# A nanobody against the Gnk2-homologous domain of Arabidopsis CRK8

Target, the Gnk2-homologous domain of cysteine-rich receptor-like protein kinase 8 from Arabidopsis thaliana: FYLNHDCPNRTTYSSNSTYSTNLKTLLSSFASRNASYSTGFQNIRAGQTPDRVTGLFLCRGDLSPEVCSNCVAFSVNESLTRCPNQREAVFYYEECILRYSHKNF

Starting nanobody (VHH): QVQLQESGGGLVQAGGSLRLSCKASGISLRIYEVTWYRQAPGKERELVALILSKGRAMTVDSVKGRFTISRDNVQNTVYLEMNNLKPEDTAVYYCNADRLGDDDNYWGQGTQVTVSS

The two are predicted to dock like this:
């Protein structure tokens, strides 16, 4: 259930860049069936400096793995649509948070 | 210069309680997302709880019902209240402050929490 998102325009990436590839790799791993939905949290990185992407998802602690995975997969799809070419974004849903950035966290 | 300082850690018996503080100087935490992480020896750092600039808080499943994150903008401090502590909660606890659009985020140096049986 969508609540809000933020993706500042101050830093962007080219659609053909190494950063773009790394972001898609990171987001695909969050949407894969191998992601850590039973723990409700995953913090990972894709790529190497200067093109590294850090990302995390966090599910509400009272959710089943299935509800968590549905929220994360939906947010991954929405991030590419709502935040085209921004290096960093955060998506807030009632069930989960998805965040990625070029900054390390 | 920006500085985050954790405090409130220590040794406590299982079932006990602690309150950690993350006090900031050089920035106003009111507009930051603040996250508590922990890292036990030999393990990767893991997220424990976060609080948004607009006050919404979330915790991971392993601490649900036991830990509460809160914000005091007057004291420029974020707290992690930890109740019913277990030996598995033993770790160094770190706070992180971040705001989208900034060049950097900020980390504290950590505070040790040790839970004995």
């Amino acid at each position: 259930f969508y609540l809000n998102h933020d993706c500042p325009n101050r830093t962007t990436y080219s659609s053909n860049s190494t950063y773009s590839t790394n972001l898609k790799t990171l987001l695909s791993s969050f949407a894969s069936r191998n992601a850590s939905y039973s723990t409700g949290f995953q913090n990972i990185r894709a790529g190497q400096t200067p093109d590294r992407v850090t990302g995390l998802f966090l599910c509400r602690g009272d959710l089943s793995p299935e509800v968590c995975s549905n929220c994360v997969a939906f947010s991954v799809n929405e991030s590419l649509t709502r935040c085209p070419n921004q290096r960093e974004a955060v998506f807030y849903y009632e069930e989960c948070i998805l965040r990625y950035s070029h900054k390390n966290f | 210069q920006v500085q985050l300082q954790e405090s409130g850690g220590g040794l406590v018996q299982a079932g006990g309680s602690l309150r950690l503080s993350c006090k900031a100087s050089g920035i106003s935490l009111r507009i930051y997302e603040v996250t508590w992480y922990r890292q036990a020896p030999g393990k990767e750092r893991e997220l424990v709880a976060l609080i948004l600039s607009k006050g919404r808080a979330m915790t991971v499943d392993s601490v649900k019902g036991r830990f509460t994150i809160s914000r005091d903008n007057v004291q420029n401090t974020v707290y992690l209240e930890m109740n019913n502590l277990k030996p598995e909660d033993t770790a160094v606890y770190y706070c992180n402050a971040d705001r989208l659009g900034d060049d950097d985020n900020y980390w504290g140096q950590g505070t040790q929490v040790t839970v004995s049986s």

## The site

The nanobody covers a face of strands and the loops around it. On the strands, the target presents F41, L58, V90, Y92 and I97 alongside the positively charged R99. Its loops contribute D6, P8, E88, K103 and F105. The binder's CDR2 lies against the strands, CDR3 reaches from target R99 into the loops, and framework residues flank the contact.

Residues are numbered sequentially along each chain, without an antibody numbering scheme. All structures and effects on binding described here are computed, not measured in a laboratory. Each variant is made from, and compared with, the best design so far, called the incumbent. Replacements always refer to the binder.

## CDR1 and CDR2 on the strands

The first variant is E33H+R56Y. In the starting design, E33 of CDR1 hydrogen-bonds to target Y92, and R56 of CDR2 to the backbone of target Y93 and E94. Predicted affinity increases, and both replacements are carried forward. H33 bonds to target D6 instead, while Y56 keeps the backbone bond to Y93 and lies against target L3, Y92 and I97. Tyrosine plausibly suits this spot by combining a polar group with a broad nonpolar surface, though the gain belongs to the pair.

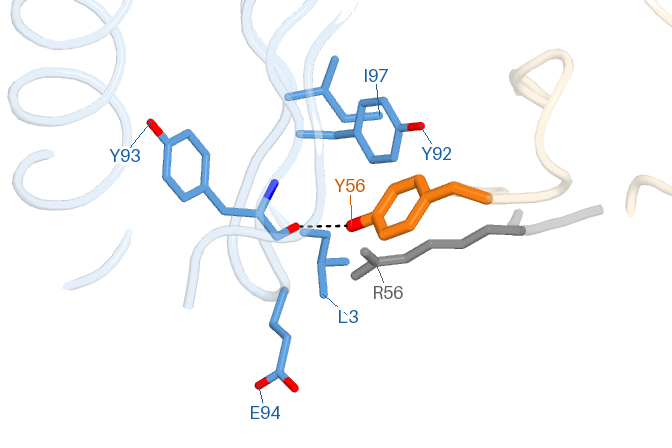
R56Y near target L3, Y92, Y93, E94 and I97, with the old side chain in gray, the new one in orange and target residues in blue. Only one of the repeated predictions is pictured each time, with dashes for its possible hydrogen bonds; the text counts only contacts that most of the models share.

T35Y changes a CDR1 threonine that only grazes target R99. Predicted affinity increases sharply, and the incumbent becomes E33H+T35Y+R56Y. The tyrosine rests against that arginine, and elsewhere binder K64 gains a salt bridge to target D62. The ring probably covers surface that threonine is too short to reach, perhaps helped by the attraction between aromatic rings and cations.

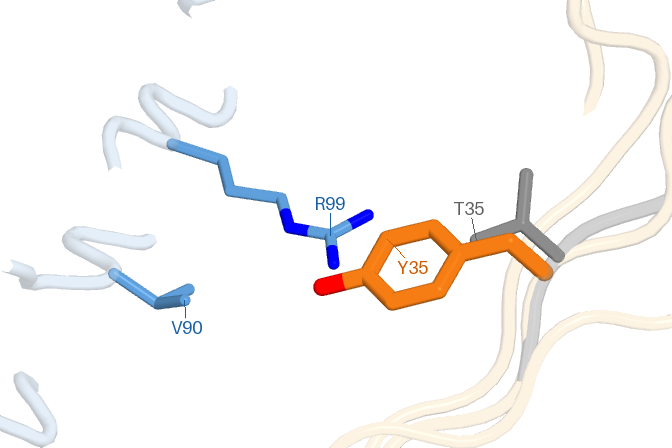
T35Y with target V90 and R99.

## CDR3 and the neighbouring contacts

H33Y+L100F alters the histidine bonded to target D6 and the CDR3 leucine nestled among target D6, P8, E88, A89 and V90. The variant underperforms badly in silico. Y33 retains the bond and adds contact with target V90, while F100 trades D6 for target R99. These contacts do not explain the loss, although two larger rings may crowd the site.

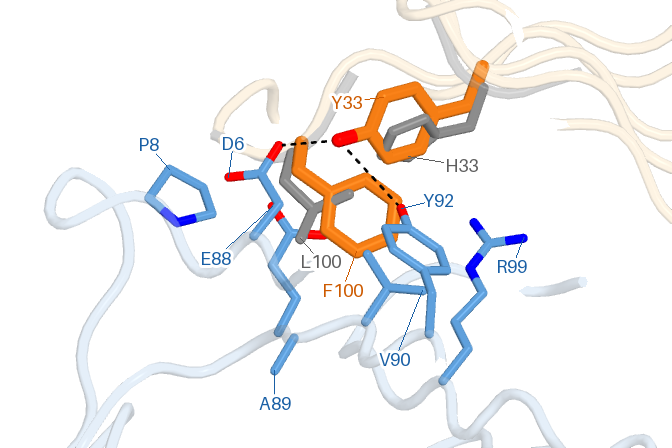
L100F and H33Y with target D6, P8, V90, Y92 and R99.

D98E+R99P changes adjacent CDR3 residues. D98 forms salt bridges with target R99 and K103, despite lying near the like-charged target E88, and binder R99 bonds through its backbone to K103. Predicted affinity decreases steeply. The model finds no reliable binding arrangement, so new contacts cannot be described. Glutamate moves the charge outward, while proline restricts the backbone and lacks an amide hydrogen; either could upset the loop.

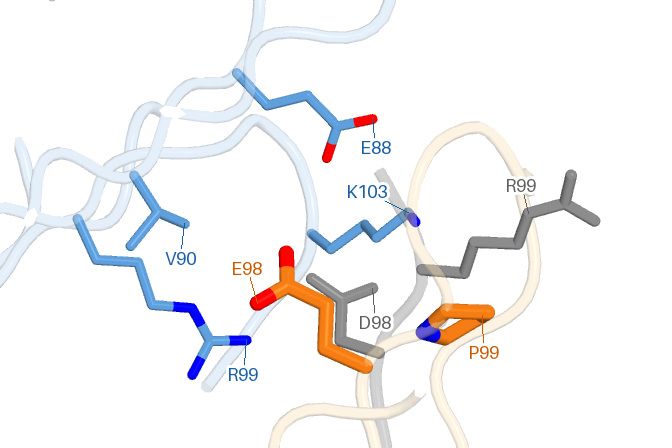
D98E and R99P with target E88, V90, R99 and K103.

L52G+L100F replaces the CDR2 leucine lying on target V90, Y92 and I97, along with the CDR3 leucine beside target P8 and V90. In silico, it underperforms by a wide margin. G52 scarcely reaches Y92, and binder Y56 loses its contact with I97 and its bond to the target Y93 backbone. F100 keeps the leucine's partners and adds target C7. A gap under CDR2 is a likely cost, but the phenylalanine may contribute too.

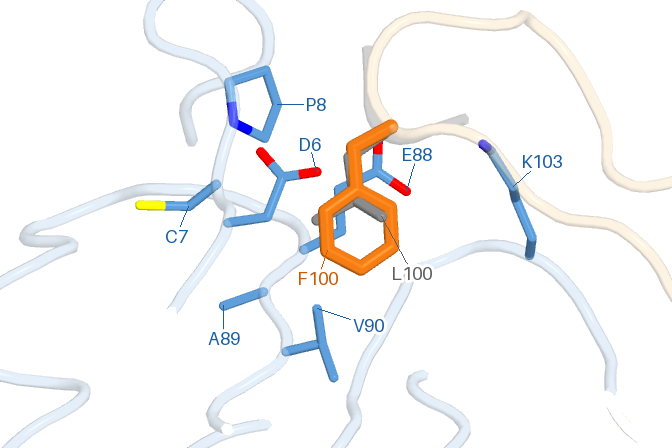
L100F with target D6, C7, P8, E88, A89 and V90.

In the incumbent, Y56 leans on target Y92, Y93 and I97 and bonds to the backbone of Y93 and C96, while binder R99 makes its backbone bond to target K103. Y56I+R99E changes both, and predicted affinity decreases greatly. I56 touches only Y92, whereas E99 preserves the backbone bond. Losing the tyrosine's contacts probably matters, and a new negative charge in an already acidic CDR3 may also be unfavourable.

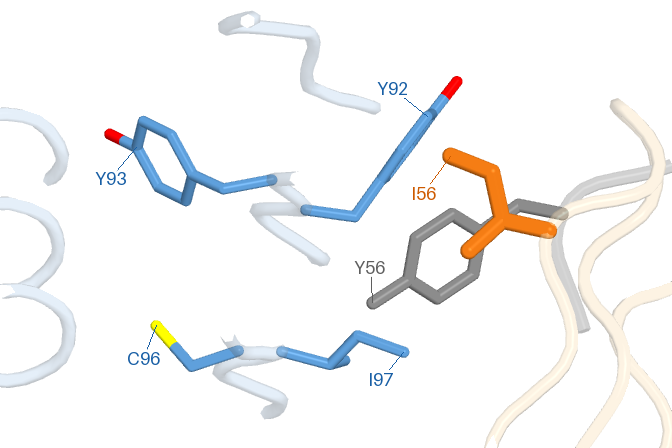
Y56I with target Y92, Y93, C96 and I97.

N96Y+R99T replaces an asparagine at the base of CDR3, in faint contact with target R99, and the arginine whose backbone bonds to target K103. This variant underperforms in silico. Y96 reaches target F105 and T99 keeps the backbone bond, but binder H33 loses target D6, and framework contacts with target L58 and G61 disappear. The changes may shift the whole nanobody slightly, giving up established contacts for new ones.

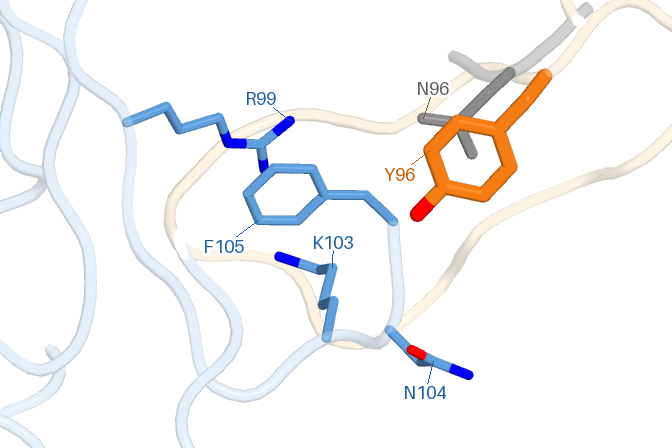
N96Y with target R99, K103, N104 and F105.

## Around target Y92 and R99

H33D+Y56R removes the histidine bonded to target D6 and the tyrosine spanning target Y92, Y93 and I97. A large decrease in predicted affinity follows. D33 merely brushes Y92, and the restored R56 bonds to the backbone of target Y93 and E94 without the ring's packing. Aspartate is presumably a poor partner for the acidic D6, and backbone bonds alone may not substitute for tyrosine, though the two effects cannot be separated.

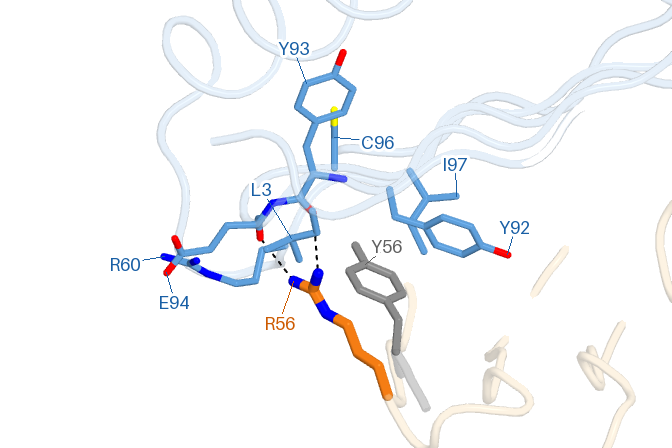
Y56R with target Y92, Y93, E94, C96 and I97.

L52D puts a charge in place of the leucine on target V90, Y92 and I97. The incumbent far outperforms it in silico. Aspartate stays against Y92 but loses both aliphatic partners. This single replacement suggests that the patch needs nonpolar cover, since a carboxylate gives up water here with no positive partner in return.

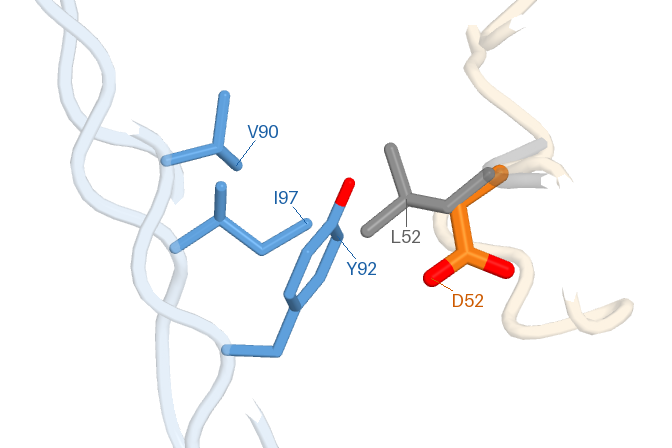
L52D with target V90, Y92 and I97.

Y35Q exchanges the ring resting on target R99 for a flexible amide. Predicted affinity decreases markedly. Glutamine hydrogen-bonds to the arginine, but the packing is lost, as is the salt bridge from binder K64 to target D62. At this position, broad aromatic contact appears to be worth more than a hydrogen bond.

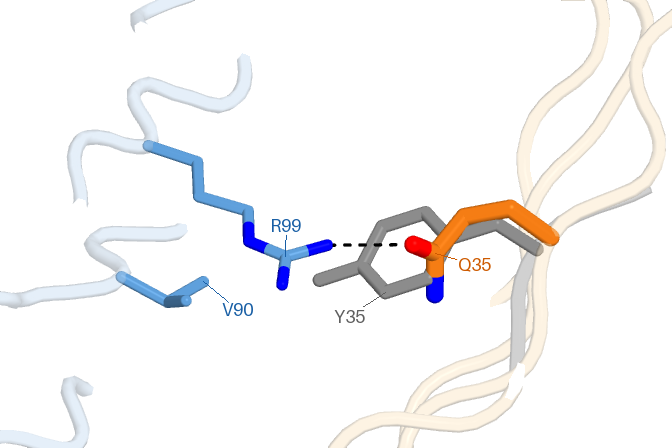
Y35Q with target V90 and R99.

## The tip and base of CDR3

R99D+L100N changes the residue whose backbone bonds to target K103 and the leucine among target D6, P8, E88, A89 and V90. The pair underperforms severely in silico. D99 loses that bond, N100 contacts only D6, and binder G101 and D102 lose their backbone bonds to E88 and K103, respectively, with G101 turning to K103. The loop seems to rearrange, whether from the reversed charge, the missing nonpolar anchor or both.

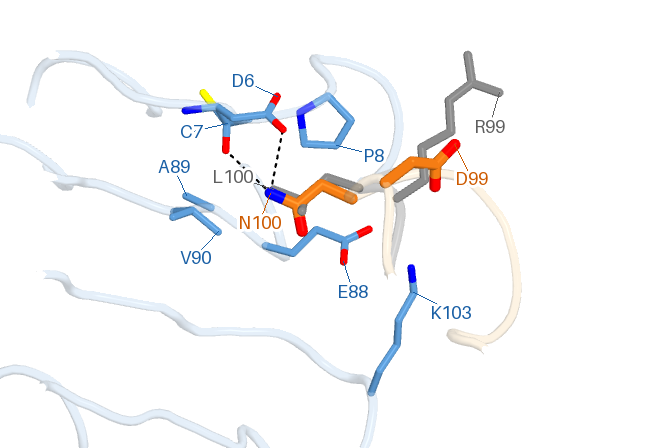
L100N and R99D with target D6, P8, E88, V90 and K103.

L100Y alters only that leucine, in its niche between target P8 and V90. Predicted affinity decreases substantially. Tyrosine keeps all the leucine's partners and adds a hydrogen bond to target R99, so the contacts offer no explanation. Taken with both phenylalanine variants, the result suggests that a rigid ring fits here less well than a compact, branched side chain.

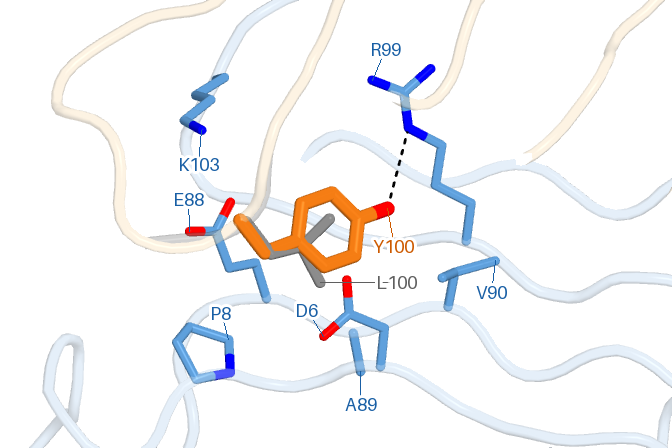
L100Y with target D6, P8, E88, A89, V90 and R99.

Y35N+L52M replaces the tyrosine on target R99 and the leucine on target V90, Y92 and I97. The result is a steep decrease in predicted affinity. N35 finds no lasting partner, M52 touches only Y92, and binder H33 loses its bond to target D6. Asparagine is probably too short, and methionine, though nonpolar, may lack leucine's fit; the share of each is unknown.

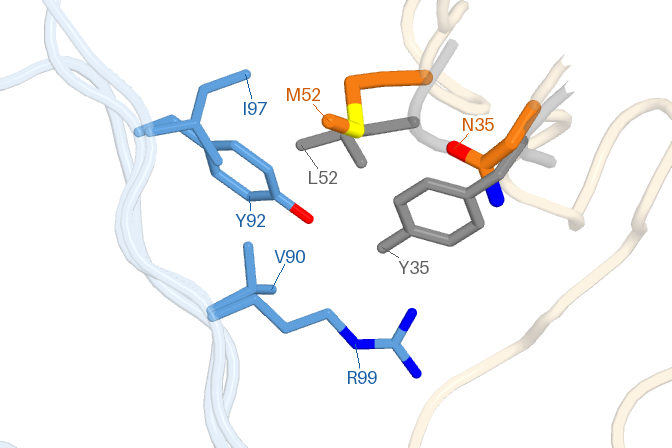
L52M and Y35N with target V90, Y92, I97 and R99.

N96Y on its own enlarges the asparagine that skims target R99. It underperforms in silico. The ring again meets target F105, but the salt bridges from binder D98 to target K103 and from binder K64 to target D62 are lost. Bulk at the base of CDR3 may disturb these pairings. The loss resembles that of N96Y+R99T, suggesting that the threonine adds little to that earlier penalty.

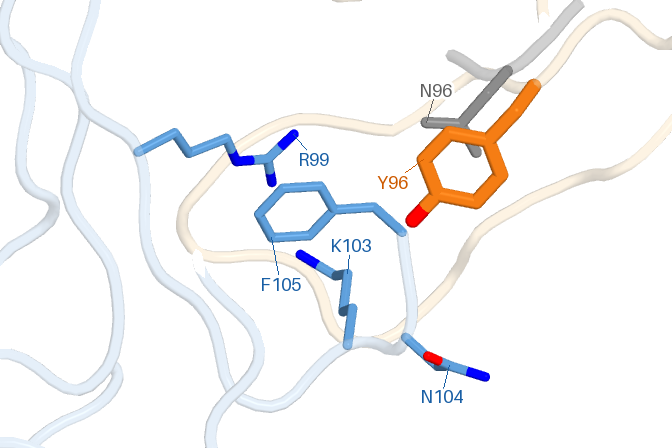
N96Y with target R99, K103, N104 and F105.

## Across the strand face

H33N+Y35T changes the CDR1 residues that engage target D6 and R99. Predicted affinity decreases heavily, and the model cannot place the nanobody with confidence. Returning to threonine undoes the earlier large gain, which probably accounts for part of the loss. The asparagine's role remains unresolved.

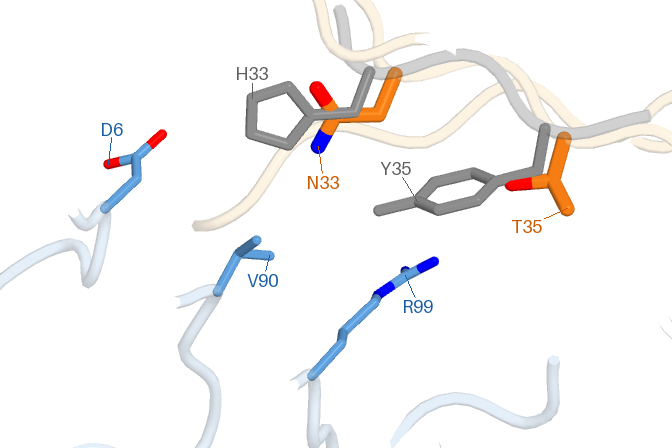
Y35T and H33N with target D6, V90 and R99.

L52R+N96M replaces the leucine covering target V90, Y92 and I97 and the asparagine at the fringe of target R99. In silico, the variant underperforms by a long way. R52 retains only Y92, M96 reaches target F105, and the bonds from binder H33 to target D6 and from binder Y56 to the target Y93 backbone vanish. Like the other replacements of L52, arginine loses touch with V90 and I97, a likely cost, although methionine may add its own.

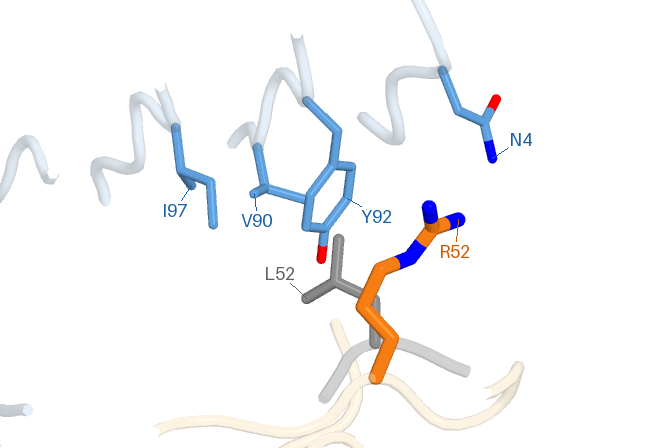
L52R with target N4, V90, Y92 and I97.

Y35T+Y56N removes both introduced tyrosines, one lying on target R99 and the other on target Y92, Y93 and I97. Predicted affinity decreases sharply. T35 hydrogen-bonds to the arginine, while N56 touches only Y92 and makes neither of the tyrosine's backbone bonds. Small polar side chains apparently cannot replace the surface the two rings cover.

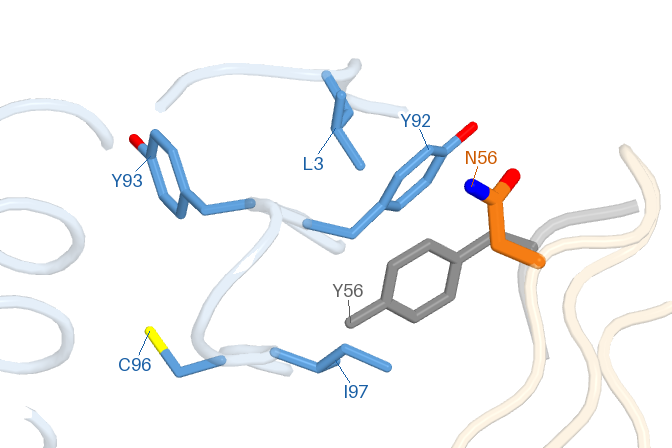
Y56N with target Y92, Y93, C96 and I97.

D98L takes away the carboxylate that bridges target R99 and K103 while sitting close to target E88. The variant greatly underperforms in silico, and no dependable bound structure emerges. Leucine would remove any repulsion from E88, but it cannot pair with either cation, and those attractions probably matter more. The outcome of D98E+R99P leaves open whether a longer acid could serve.

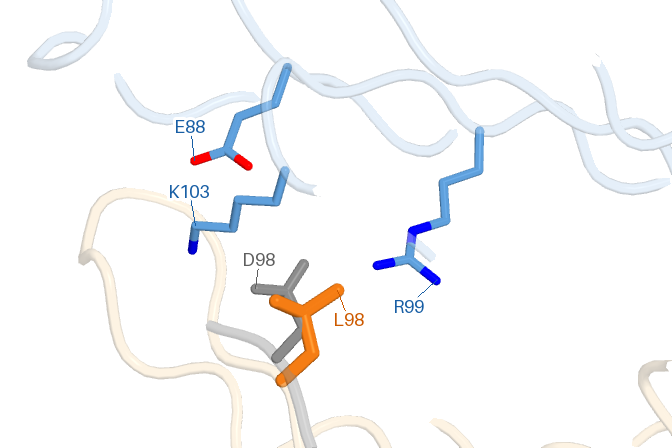
D98L with target E88, R99 and K103.

Y56I alone replaces the tyrosine that lies on target Y92, Y93 and I97 and bonds to the backbone of Y93 and C96. Predicted affinity decreases. Isoleucine keeps only Y92, and binder L52 loses I97, so nonpolar character seems insufficient without tyrosine's reach and hydroxyl. The loss is smaller than for Y56I+R99E, implying that the glutamate carries a cost of its own in that pair.

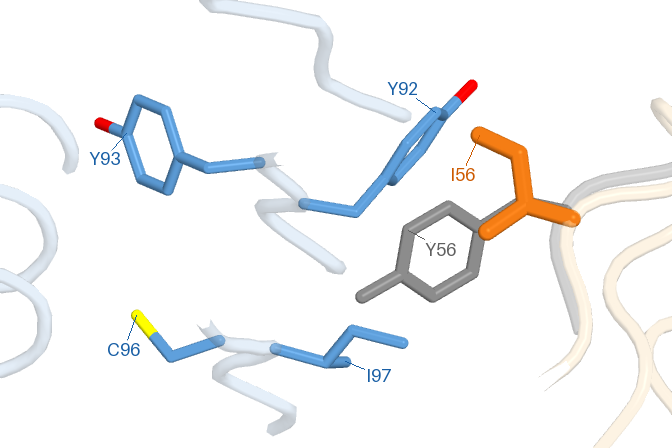
Y56I with target Y92, Y93, C96 and I97.

## What the target wants

The best design overall is E33H+T35Y+R56Y, which has a confidently modelled interface and far outperforms the starting nanobody in silico.

Its sequence: QVQLQESGGGLVQAGGSLRLSCKASGISLRIYHVYWYRQAPGKERELVALILSKGYAMTVDSVKGRFTISRDNVQNTVYLEMNNLKPEDTAVYYCNADRLGDDDNYWGQGTQVTVSS

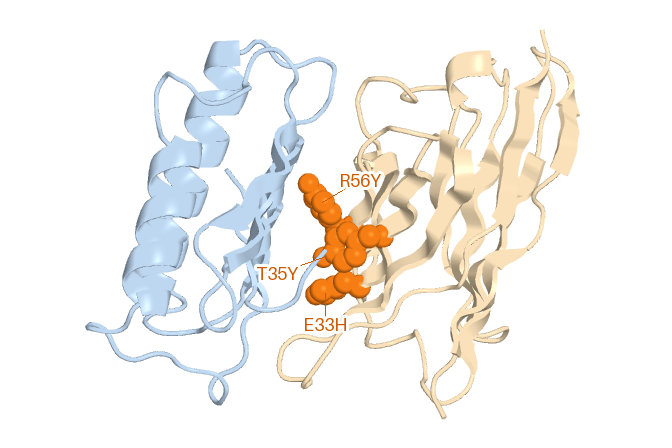
The whole final complex, with the target in pale blue, the binder in pale orange and side chains that differ from the start as orange spheres.

The predictions favour tyrosine at binder position 35, against target R99, and at position 56, where it both covers the strands around target Y92 and bonds to their backbone. They favour leucine at 52, over target V90, Y92 and I97, and at 100, beside target P8 and V90. Aspartate at 98 pairs with target R99 and K103, while the CDR3 backbone bonds to target R10, E88 and K103. Histidine at 33 supplies a bond to target D6, although its benefit is never isolated. Framework contacts with target F41, L58 and F105 complete the modelled interface but go untested.

The predictions argue against small polar residues at binder position 35, charge at 52, loss of the tyrosine at 56, a nonpolar residue at 98, and rings at 96 or 100. Acidic residues at 99 also look unfavourable, on evidence from paired replacements only. In these models, a new hydrogen bond or an extra contact does not repay the loss of a well-fitted side chain or an existing salt bridge.